User: This nanobody covers a largely helical patch, rich in aromatic side chains, on superoxide dismutase from Halonotius.

Target sequence: MSYELDPLPYEYDALEPHLDEQVLTWHHDTHHQGYVDGWNSAEETLAENRENHDFGSSAGAIRDVTHNSSGHILHDLFWQNMSSEGGDEPSGDLADRIAEDFGSYEAWKGEFEAAAGSASGWALLVYDTFSNQLRNVVVDNHDEGAVWGGHPVLALDVWEHSYYYDYGPNRGEFVDNFFEVVDWDEPSARYQQAVELFE

Starting nanobody: QVQLVETGGGLVQPGGSLRLSCAASGFELIILLKGWARQVPGKGLEWVSYIVSNGRTYYQDSVKGRFTISRDNAKSTVYLQMNSLKPEDTAVYYCATAQLDLETGGLSHSWGQGTQVTVSS

Predicted complex (target, then binder):
């Protein structure tokens, strides 16, 4: 079975003026598709190597699975936690837990923005199933800095190709605009799933 | 590869004006940003102003209201009109672009050789 790129959950121009239609087109149709293709190619190589009992290229293919599957998964999360109806602050159980674990929404957001400013790939809010608390995480590349057992709640892609078209080197303005399109229903659902399965 | 040619630098008295021009040429790459950075003596390189593809502009706080960036896409040229110049504007000014390699998703930057702007009595 091969993996496929899902369509965006909205029209390509739905996140304007915060993210231009052209960025979503390149980012989803070319870059994200590349991770799907790379994942499928690596899995095919591994299956062929197992069938032929020839593992000379398998370590490289395993690394490609890690890289490409992470790239695909993170981009899916990113698309899904934004919408044209986004913005505002979280509510309900997620909002309560953010206040509990970080002291306030403002403290969480400030810490998340610091992570976004330092990352070479992604800033995430995760539910850390080891300690049973929310945690901000920096992920460099797509697969470095992961928290083992961390369940993603909110994902923000800070690779330059995500924001340079709209903001140039002003990553801070991009991050401010991301909060205008965050669809908090999705992070809330992810949080609830994590709590129901792991607490 | 993108080639950048700056013109318009020189010596000017405080309160004077200069207009910098930068013509871009080279391979067909997707240009995401055109703009100007400067290297002030004793300081590092800093962005002065830029235009991104959607027309949004940025100005460093110290130049807002005095400098105006503009572009002519038909000529692949970006301009920086510098008015009310001050001695602290003395720097080497570099034209810069950022471009996207669509195949890899990577960005790269290209820089001109720089043009000296000196604001002095």
């Amino acid at each position: 079975m091969s993996y496929e790129l899902d369509p965006l959950p909205y029209e390509y121009d739905a996140l304007e003026p915060h993210l231009d239609e052209q960025v979503l087109t390149w980012h989803h149709d070319t870059h994200h598709q590349g991770y799907v293709d790379g994942w499928n190619s690596a899995e095919e190589t591994l299956a062929e190597n197992r069938e032929n009992h020839d593992f000379g290229s398998s370590a490289g293919a395993i690394r490609d699975v890690t890289h490409n599957s992470s790239g695909h998964i993170l981009h899916d999360l990113f698309w899904q936690n934004m919408s044209s109806e986004g913005g505002d602050e979280p509510s309900g159980d997620l909002a309560d837990r953010i206040a509990e674990d970080f002291g306030s929404y403002e403290a969480w957001k400030g810490e998340f923005e610091a992570a976004a400013g330092s990352a070479s790939g992604w800033a995430l809010l995760v539910y850390d199933t080891f300690s049973n608390q929310l945690r901000n995480v920096v992920v460099d590349n797509h697969d470095e800095g992961a928290v083992w057992g961390g369940h993603p709640v909110l994902a923000l892609d800070v690779w330059e190709h995500s924001y340079y078209y709209d903001y140039g080197p002003n990553r801070g303005e991009f991050v401010d605009n991301f909060f205008e399109v965050v669809d908090w229903d999705e992070p809330s659902a992810r949080y609830q799933q994590a709590v129901e399965l792991f607490e | 590869q993108v080639q950048l040619v700056e013109t318009g630098g020189g010596l000017v008295q405080p309160g004077g004006s200069l207009r910098l021009s930068c013509a871009a040429s080279g391979f067909e790459l997707i240009i995401l940003l055109k703009g100007w950075a400067r290297q002030v003596p004793g300081k590092g390189l800093e962005w002065v102003s830029y235009i991104v593809s959607n027309g949004r502009t940025y100005y460093q706080d110290s130049v807002k209201g005095r400098f105006t960036i503009s572009r002519d896409n038909a000529k692949s040229t970006v301009y920086l009109q510098m008015n009310s110049l001050k001695p602290e504007d003395t720097a080497v000014y570099y034209c810069a672009t950022a471009q996207l390699d669509l195949e890899t998703g990577g960005l790269s930057h290209s820089w001109g050789q720089g043009t000296q702007v000196t604001v002095s009595s």

How do they meet?

Expert: Nothing here is measured: the structures and all effects on binding are model predictions. With each chain numbered sequentially, not by an antibody scheme, CDR1 lies over target Trp26 and Tyr165, CDR2 follows target Tyr165 through Pro169, and CDR3 reaches target Trp26, Thr30, Glu160, His161 and Tyr164.

User: Substitutions are all in the binder. Take leucine 32 to aspartate, serine 53 to lysine, asparagine 54 to serine and glycine 105 to arginine together.

Expert: Leu32 touches target Trp26 and Tyr165, Ser53 touches Tyr165, Asn54 hydrogen-bonds to Asp166, and the Gly105 backbone bonds to His161. Computed binding goes down sharply. No reliable pose emerges, so no substitution can be singled out, and the start remains the current lead.

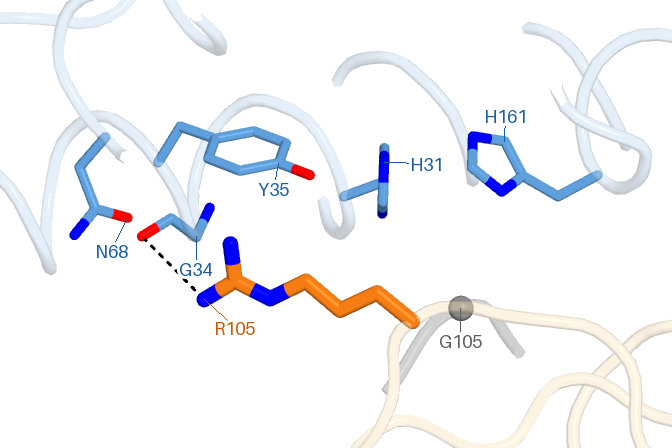
Glycine 105 to arginine near target His31, Tyr35 and His161, with the old side chain gray, the new one orange and target residues blue. The close-ups each come from a single predicted structure, whose polar contacts are dashed; a bond that most other predictions lack is treated as absent in the text.

User: What about glycine 105 to leucine?

Expert: Gly105 offers only its backbone bond to target His161. Predicted affinity holds steady, so glycine stays. Leucine rests against target His31 and His161, while binder Leu102 loses target Thr30, perhaps an even trade.

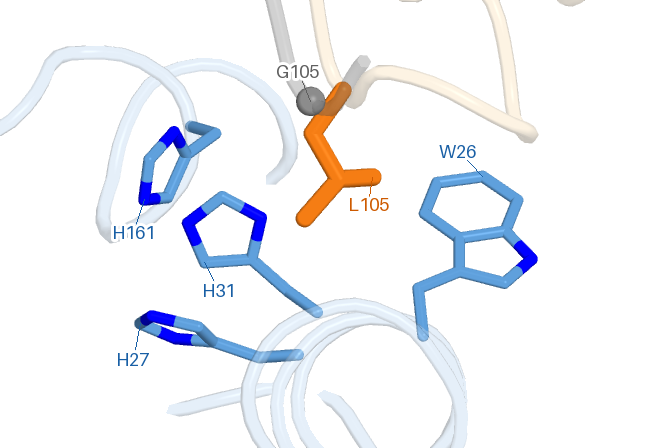
Glycine 105 to leucine, with target Trp26, His31 and His161.

User: And leucine 102 to isoleucine?

Expert: Leu102 lies against target Trp26 and Thr30. The predicted effect is neutral, and leucine is retained. Isoleucine meets the same pair, suggesting either hydrophobic shape serves.

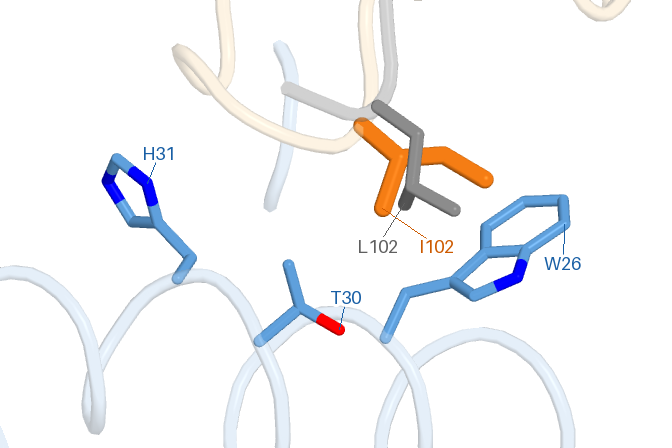
Leucine 102 to isoleucine beside target Trp26, Thr30 and His31.

User: Glycine 105 to arginine by itself?

Expert: The glycine backbone bonds to target His161. This mutant is a poorer predicted binder and is dropped. Its pose is uncertain, but since leucine is tolerated, arginine's charge or length may be the trouble.

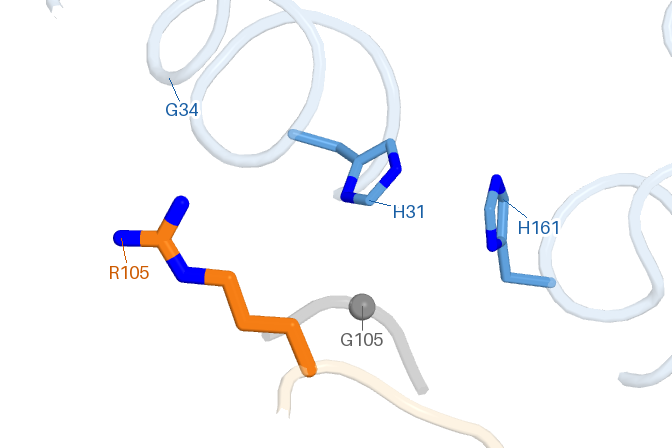
Glycine 105 to arginine, with target His31, Gly34 and His161.

User: Leucine 107 to serine?

Expert: Leu107 nestles among target Glu160, His161 and Tyr164. Predicted affinity falls, so leucine stays. The model cannot place this mutant with confidence; a small polar side chain probably leaves that surface poorly covered.

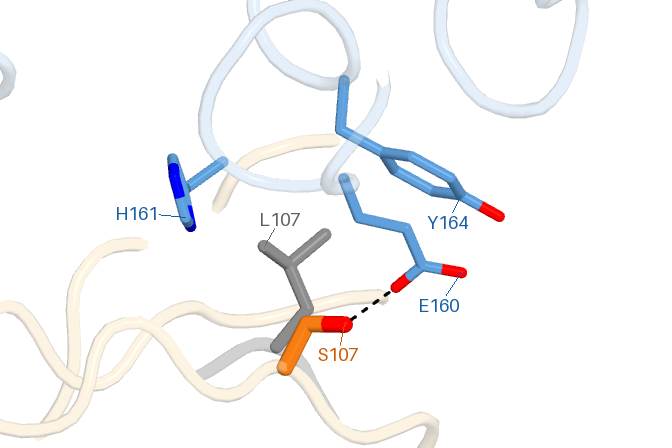
Leucine 107 to serine beside target Glu160, His161 and Tyr164.

User: Tyrosine 50 to valine?

Expert: Tyr50 hydrogen-bonds to the backbone of target Tyr167 and leans on Pro169. The substitution is predicted to diminish binding and is discarded. Again there is no dependable pose, though valine lacks both the hydroxyl and the ring, and aromatic rings pair well with proline.

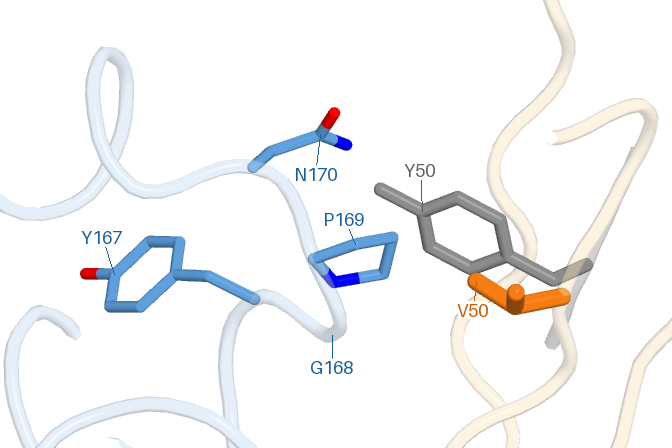
Tyrosine 50 to valine near target Tyr167, Gly168 and Pro169.

User: Histidine 109 to lysine?

Expert: His109 hydrogen-bonds to target Tyr164. Computed binding goes up, and this mutant becomes the current lead. Lysine lies along Tyr164 and forms a salt bridge with target Glu160, so reaching that acid probably helps. Binder Tyr50 also adds contacts with target Tyr167 and Gly168.

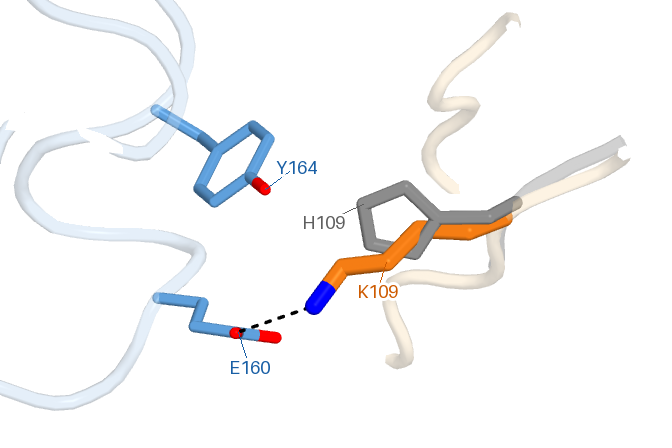
Histidine 109 to lysine, with target Glu160 and Tyr164.

User: Valine 52 to leucine?

Expert: In the current lead, Val52 touches target Asp166. The predicted effect is positive, and leucine is carried forward. It covers target Tyr167 and Gly168, which binder Tyr50 gives up, hydrogen bond included. Binder Leu32 also gains target Tyr164, and binder Asn54 bonds to the target Tyr165 backbone. The longer side chain may seat CDR2 more snugly.

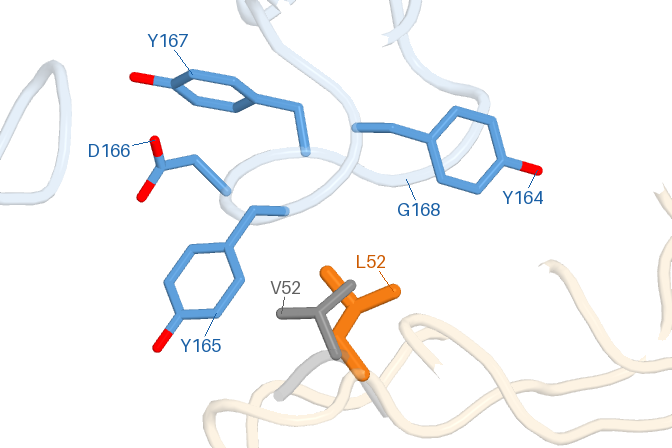
Valine 52 to leucine along target Tyr164 through Gly168.

User: Leucine 102 to isoleucine in this background?

Expert: Leu102 now touches target Trp26, and its backbone bonds to His31. Computed binding is essentially unchanged, so the current lead stands. Isoleucine keeps Trp26 without that bond, and binder Leu33 picks up target Pro169; the differences may cancel.

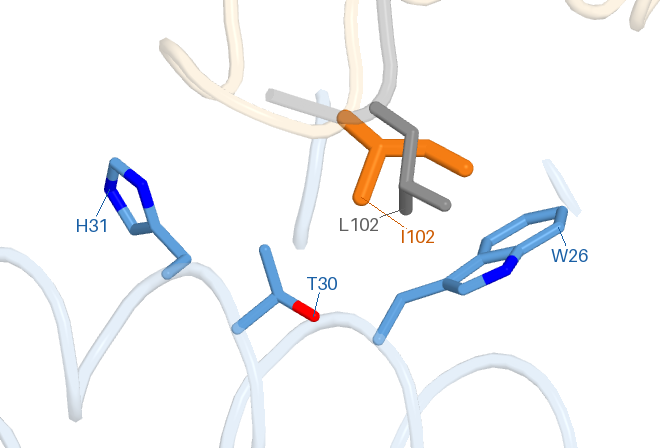
Leucine 102 to isoleucine near target Trp26, Thr30 and His31.

User: Now combine isoleucine 30 to phenylalanine, serine 53 to alanine, leucine 102 to isoleucine and leucine 107 to valine.

Expert: Ile30 and Leu102 touch target Trp26, Leu102 also bonds to His31, Ser53 grazes Tyr165, and Leu107 meets Glu160 and Tyr164. The combination is predicted to boost binding, and all four enter the current lead.

Phe30 spans target Trp26 and Tyr165, Ala53 settles against Tyr165, Ile102 keeps both contacts, and Val107 meets Glu160 and His161. Binder Gly105 adds a backbone bond to target His31, while binder Leu32 leaves Trp26. Better nonpolar cover of the aromatic rings is a plausible reason, but no single substitution can take the credit.

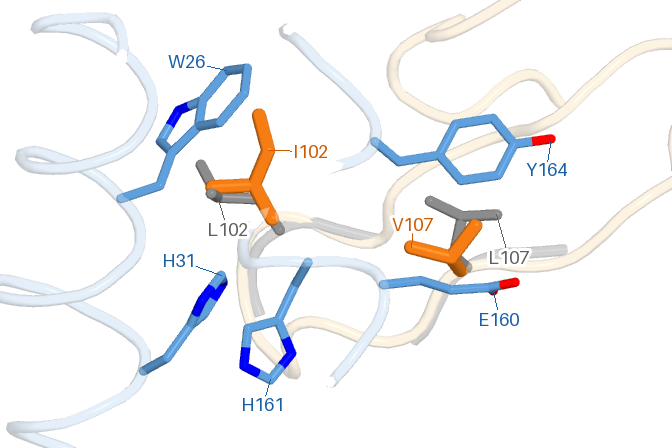
Leucine 102 to isoleucine and leucine 107 to valine, with target Trp26, His31, Glu160, His161 and Tyr164.

User: Leucine 32 to glycine, leucine 100 to isoleucine, glycine 105 to aspartate and valine 107 to leucine?

Expert: Leu32 covers target Tyr164 and Tyr165, Leu100 touches Trp26, the Gly105 backbone bonds to His31 and His161, and Val107 meets Glu160 and His161. Predicted affinity falls steeply, and none is kept.

Gly32 only brushes target Tyr165, Ile100 moves to His161, Asp105 hydrogen-bonds to His31 and Tyr35, and Leu107 meets Glu160 and Tyr164. Binder Lys109 loses both its partners, and binder Phe30 loses target Tyr165. The new bonds apparently cannot offset these losses.

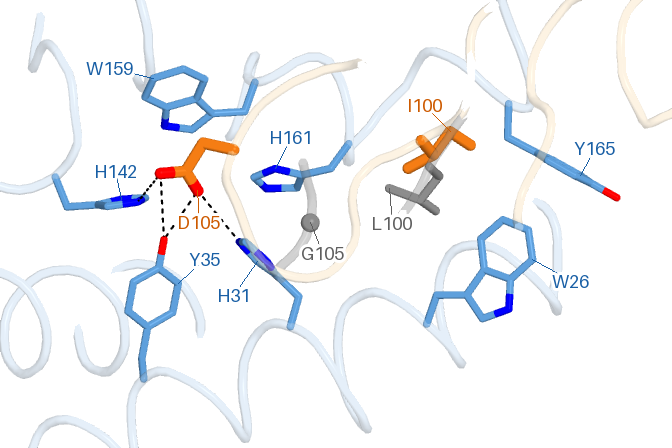
Glycine 105 to aspartate and leucine 100 to isoleucine, with the old binder laid onto the new pose near target Trp26, His31, Tyr35 and His161.

User: Lysine 109 back to histidine?

Expert: Lys109 pairs with target Glu160 and lies along Tyr164. Predicted affinity stays level, and lysine remains. Histidine now hydrogen-bonds to Glu160, unlike at the start, and still touches Tyr164. Reaching the acid may matter more than carrying a full charge.

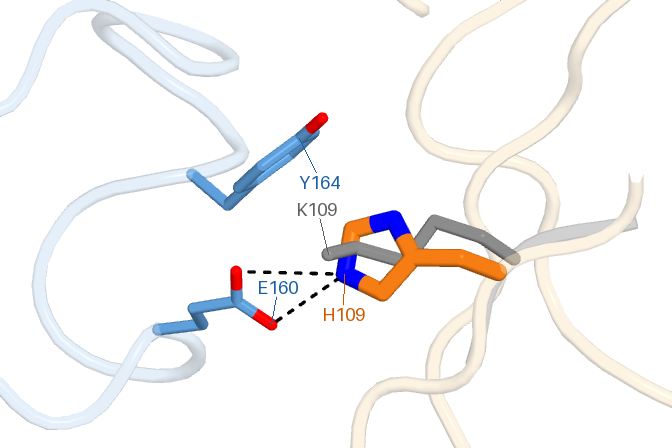
Lysine 109 to histidine beside target Glu160 and Tyr164.

User: Leucine 32 to aspartate alone?

Expert: Leu32 sits against target Tyr164 and Tyr165. The predicted effect is strongly negative, so leucine stays. Aspartate makes no lasting contact, binder Leu52 loses target Gly168, and binder Gly105 loses target His31, although binder Tyr50 regains its hydrogen bond. A short, charged side chain seems ill suited to covering two rings.

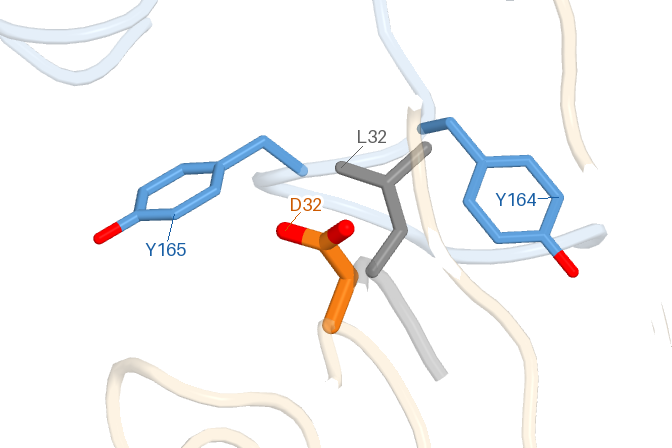
Leucine 32 to aspartate, with target Tyr164 and Tyr165.

User: Alanine 53 to methionine?

Expert: Ala53 touches target Tyr165. Computed binding goes down, and alanine is kept. Methionine still meets that ring, but binder Phe30 and Asn54 both lose it, suggesting that the extra bulk crowds them out.

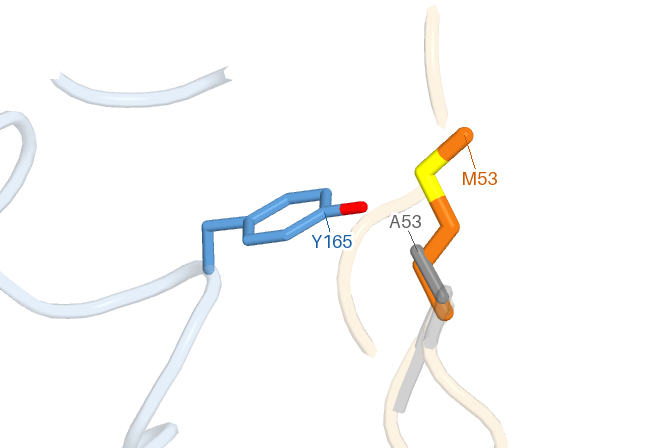
Alanine 53 to methionine beside target Tyr165.

User: Arginine 56 to phenylalanine, isoleucine 102 to threonine, glycine 105 to asparagine and lysine 109 to leucine?

Expert: Arg56 bonds to the target Asp166 backbone and forms a salt bridge with Glu173. Ile102 touches Trp26 and bonds to His31, Gly105 bonds to His31 and His161, and Lys109 engages Glu160 and Tyr164. This mutant is a far poorer predicted binder and is set aside.

Phe56 finds no stable partner, and Leu109 just skims target Tyr164. Thr102 and Asn105 retain Trp26 and the His161 bond respectively, but neither bonds to His31. Losing both salt bridges probably contributes, though the effects cannot be separated.

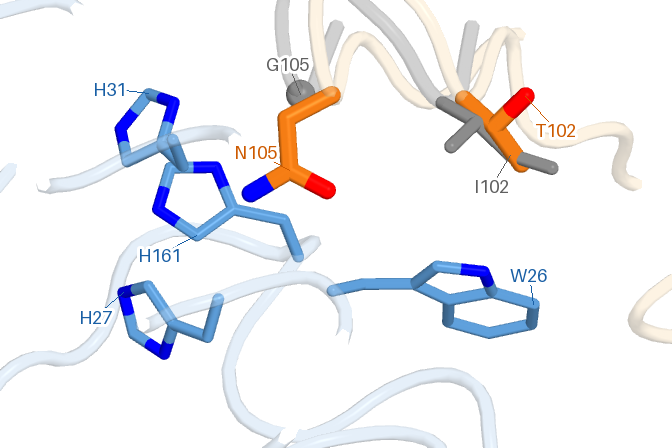
Glycine 105 to asparagine and isoleucine 102 to threonine, with target Trp26, His31 and His161.

User: Leucine 33 to arginine?

Expert: Leu33 rests on target Tyr164. The substitution is predicted to diminish binding greatly, so leucine stays. Arginine keeps that contact and adds a hydrogen bond to it, but binder Trp47, in the framework, loses target Pro169. A charge here may be costly to bury and may disturb its neighbors.

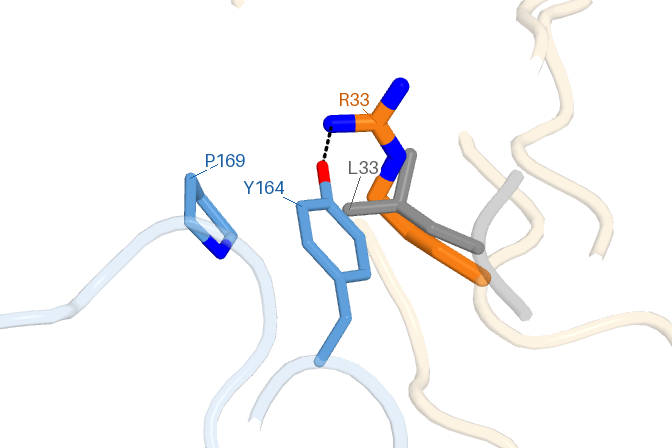
Leucine 33 to arginine near target Tyr164 and Pro169.

User: Leucine 33 to glutamate, leucine 100 to glutamine, aspartate 101 to asparagine and lysine 109 to serine?

Expert: Leu33 touches target Tyr164, Leu100 touches Trp26, Asp101 grazes His31, and Lys109 engages Glu160 and Tyr164. Computed binding goes down a long way, leaving the current lead in place.

Glu33 hydrogen-bonds to target Tyr164, Gln100 and Asn101 make only glancing contacts, and Ser109 makes no steady one. Binder Trp47 again loses target Pro169, and binder Asn54 loses target Tyr165. This fits a dislike of charge at position 33, without isolating it.

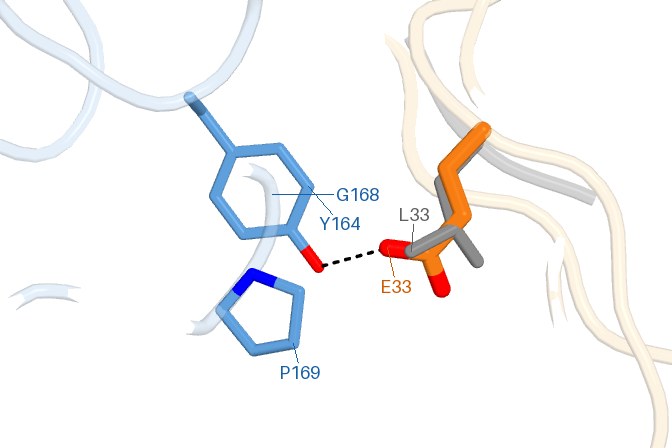
Leucine 33 to glutamate, with target Tyr164, Gly168 and Pro169.

User: Glycine 105 to histidine?

Expert: The Gly105 backbone bonds to target His31 and His161. The predicted effect is negative, and glycine is retained. Histidine touches target Thr30, His31 and His161 and bonds to the Trp26 backbone, but glycine's two bonds vanish, as does binder Ile102's bond to His31. Those backbone bonds may be worth more than the added contacts.

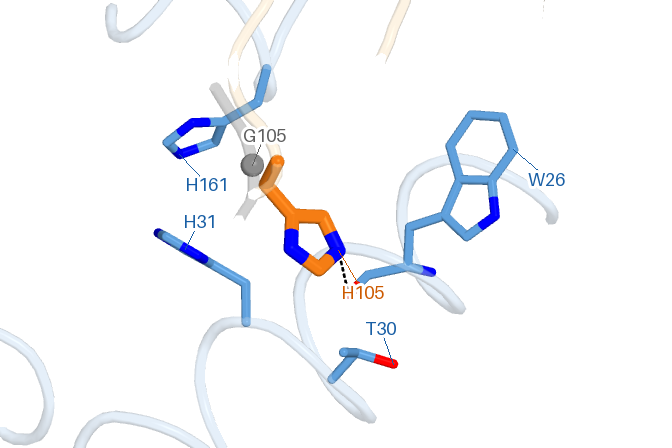
Glycine 105 to histidine among target Trp26, Thr30, His31 and His161.

User: Which design is best overall, and what does this target want?

Expert: The current lead is a far better predicted binder than the start, with a confidently modelled interface. It carries isoleucine 30 to phenylalanine, valine 52 to leucine, serine 53 to alanine, leucine 102 to isoleucine, leucine 107 to valine and histidine 109 to lysine.

Final nanobody: QVQLVETGGGLVQPGGSLRLSCAASGFELFILLKGWARQVPGKGLEWVSYILANGRTYYQDSVKGRFTISRDNAKSTVYLQMNSLKPEDTAVYYCATAQLDIETGGVSKSWGQGTQVTVSS

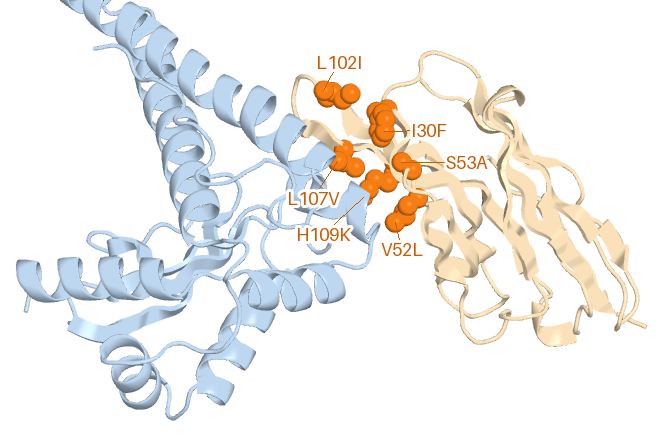
The whole final complex, with the target pale blue, the binder pale orange and side chains that differ from the start as orange spheres.

The predictions favor nonpolar cover for target Trp26, Tyr164 and Tyr165, supplied by binder Phe30, Leu32, Leu33, Leu100 and either leucine or isoleucine at 102, with a small residue at 53. Along target Tyr167 to Pro169, they favor binder Leu52 and the rings of Trp47 and Tyr50. Binder position 107 suits a hydrophobic side chain, and 109 suits lysine or histidine that reaches target Glu160. Binder Arg56 pairs with target Glu173, though it is never varied alone. Glycine at binder position 105 offers backbone bonds to target His31 and His161, and leucine there is neutral in the starting design.

In the binder, the predictions argue against charge at 32 or 33, valine at 50, methionine at 53, arginine or histidine at 105, and serine at 107. They also caution against gaining a hydrogen bond at the expense of neighboring contacts.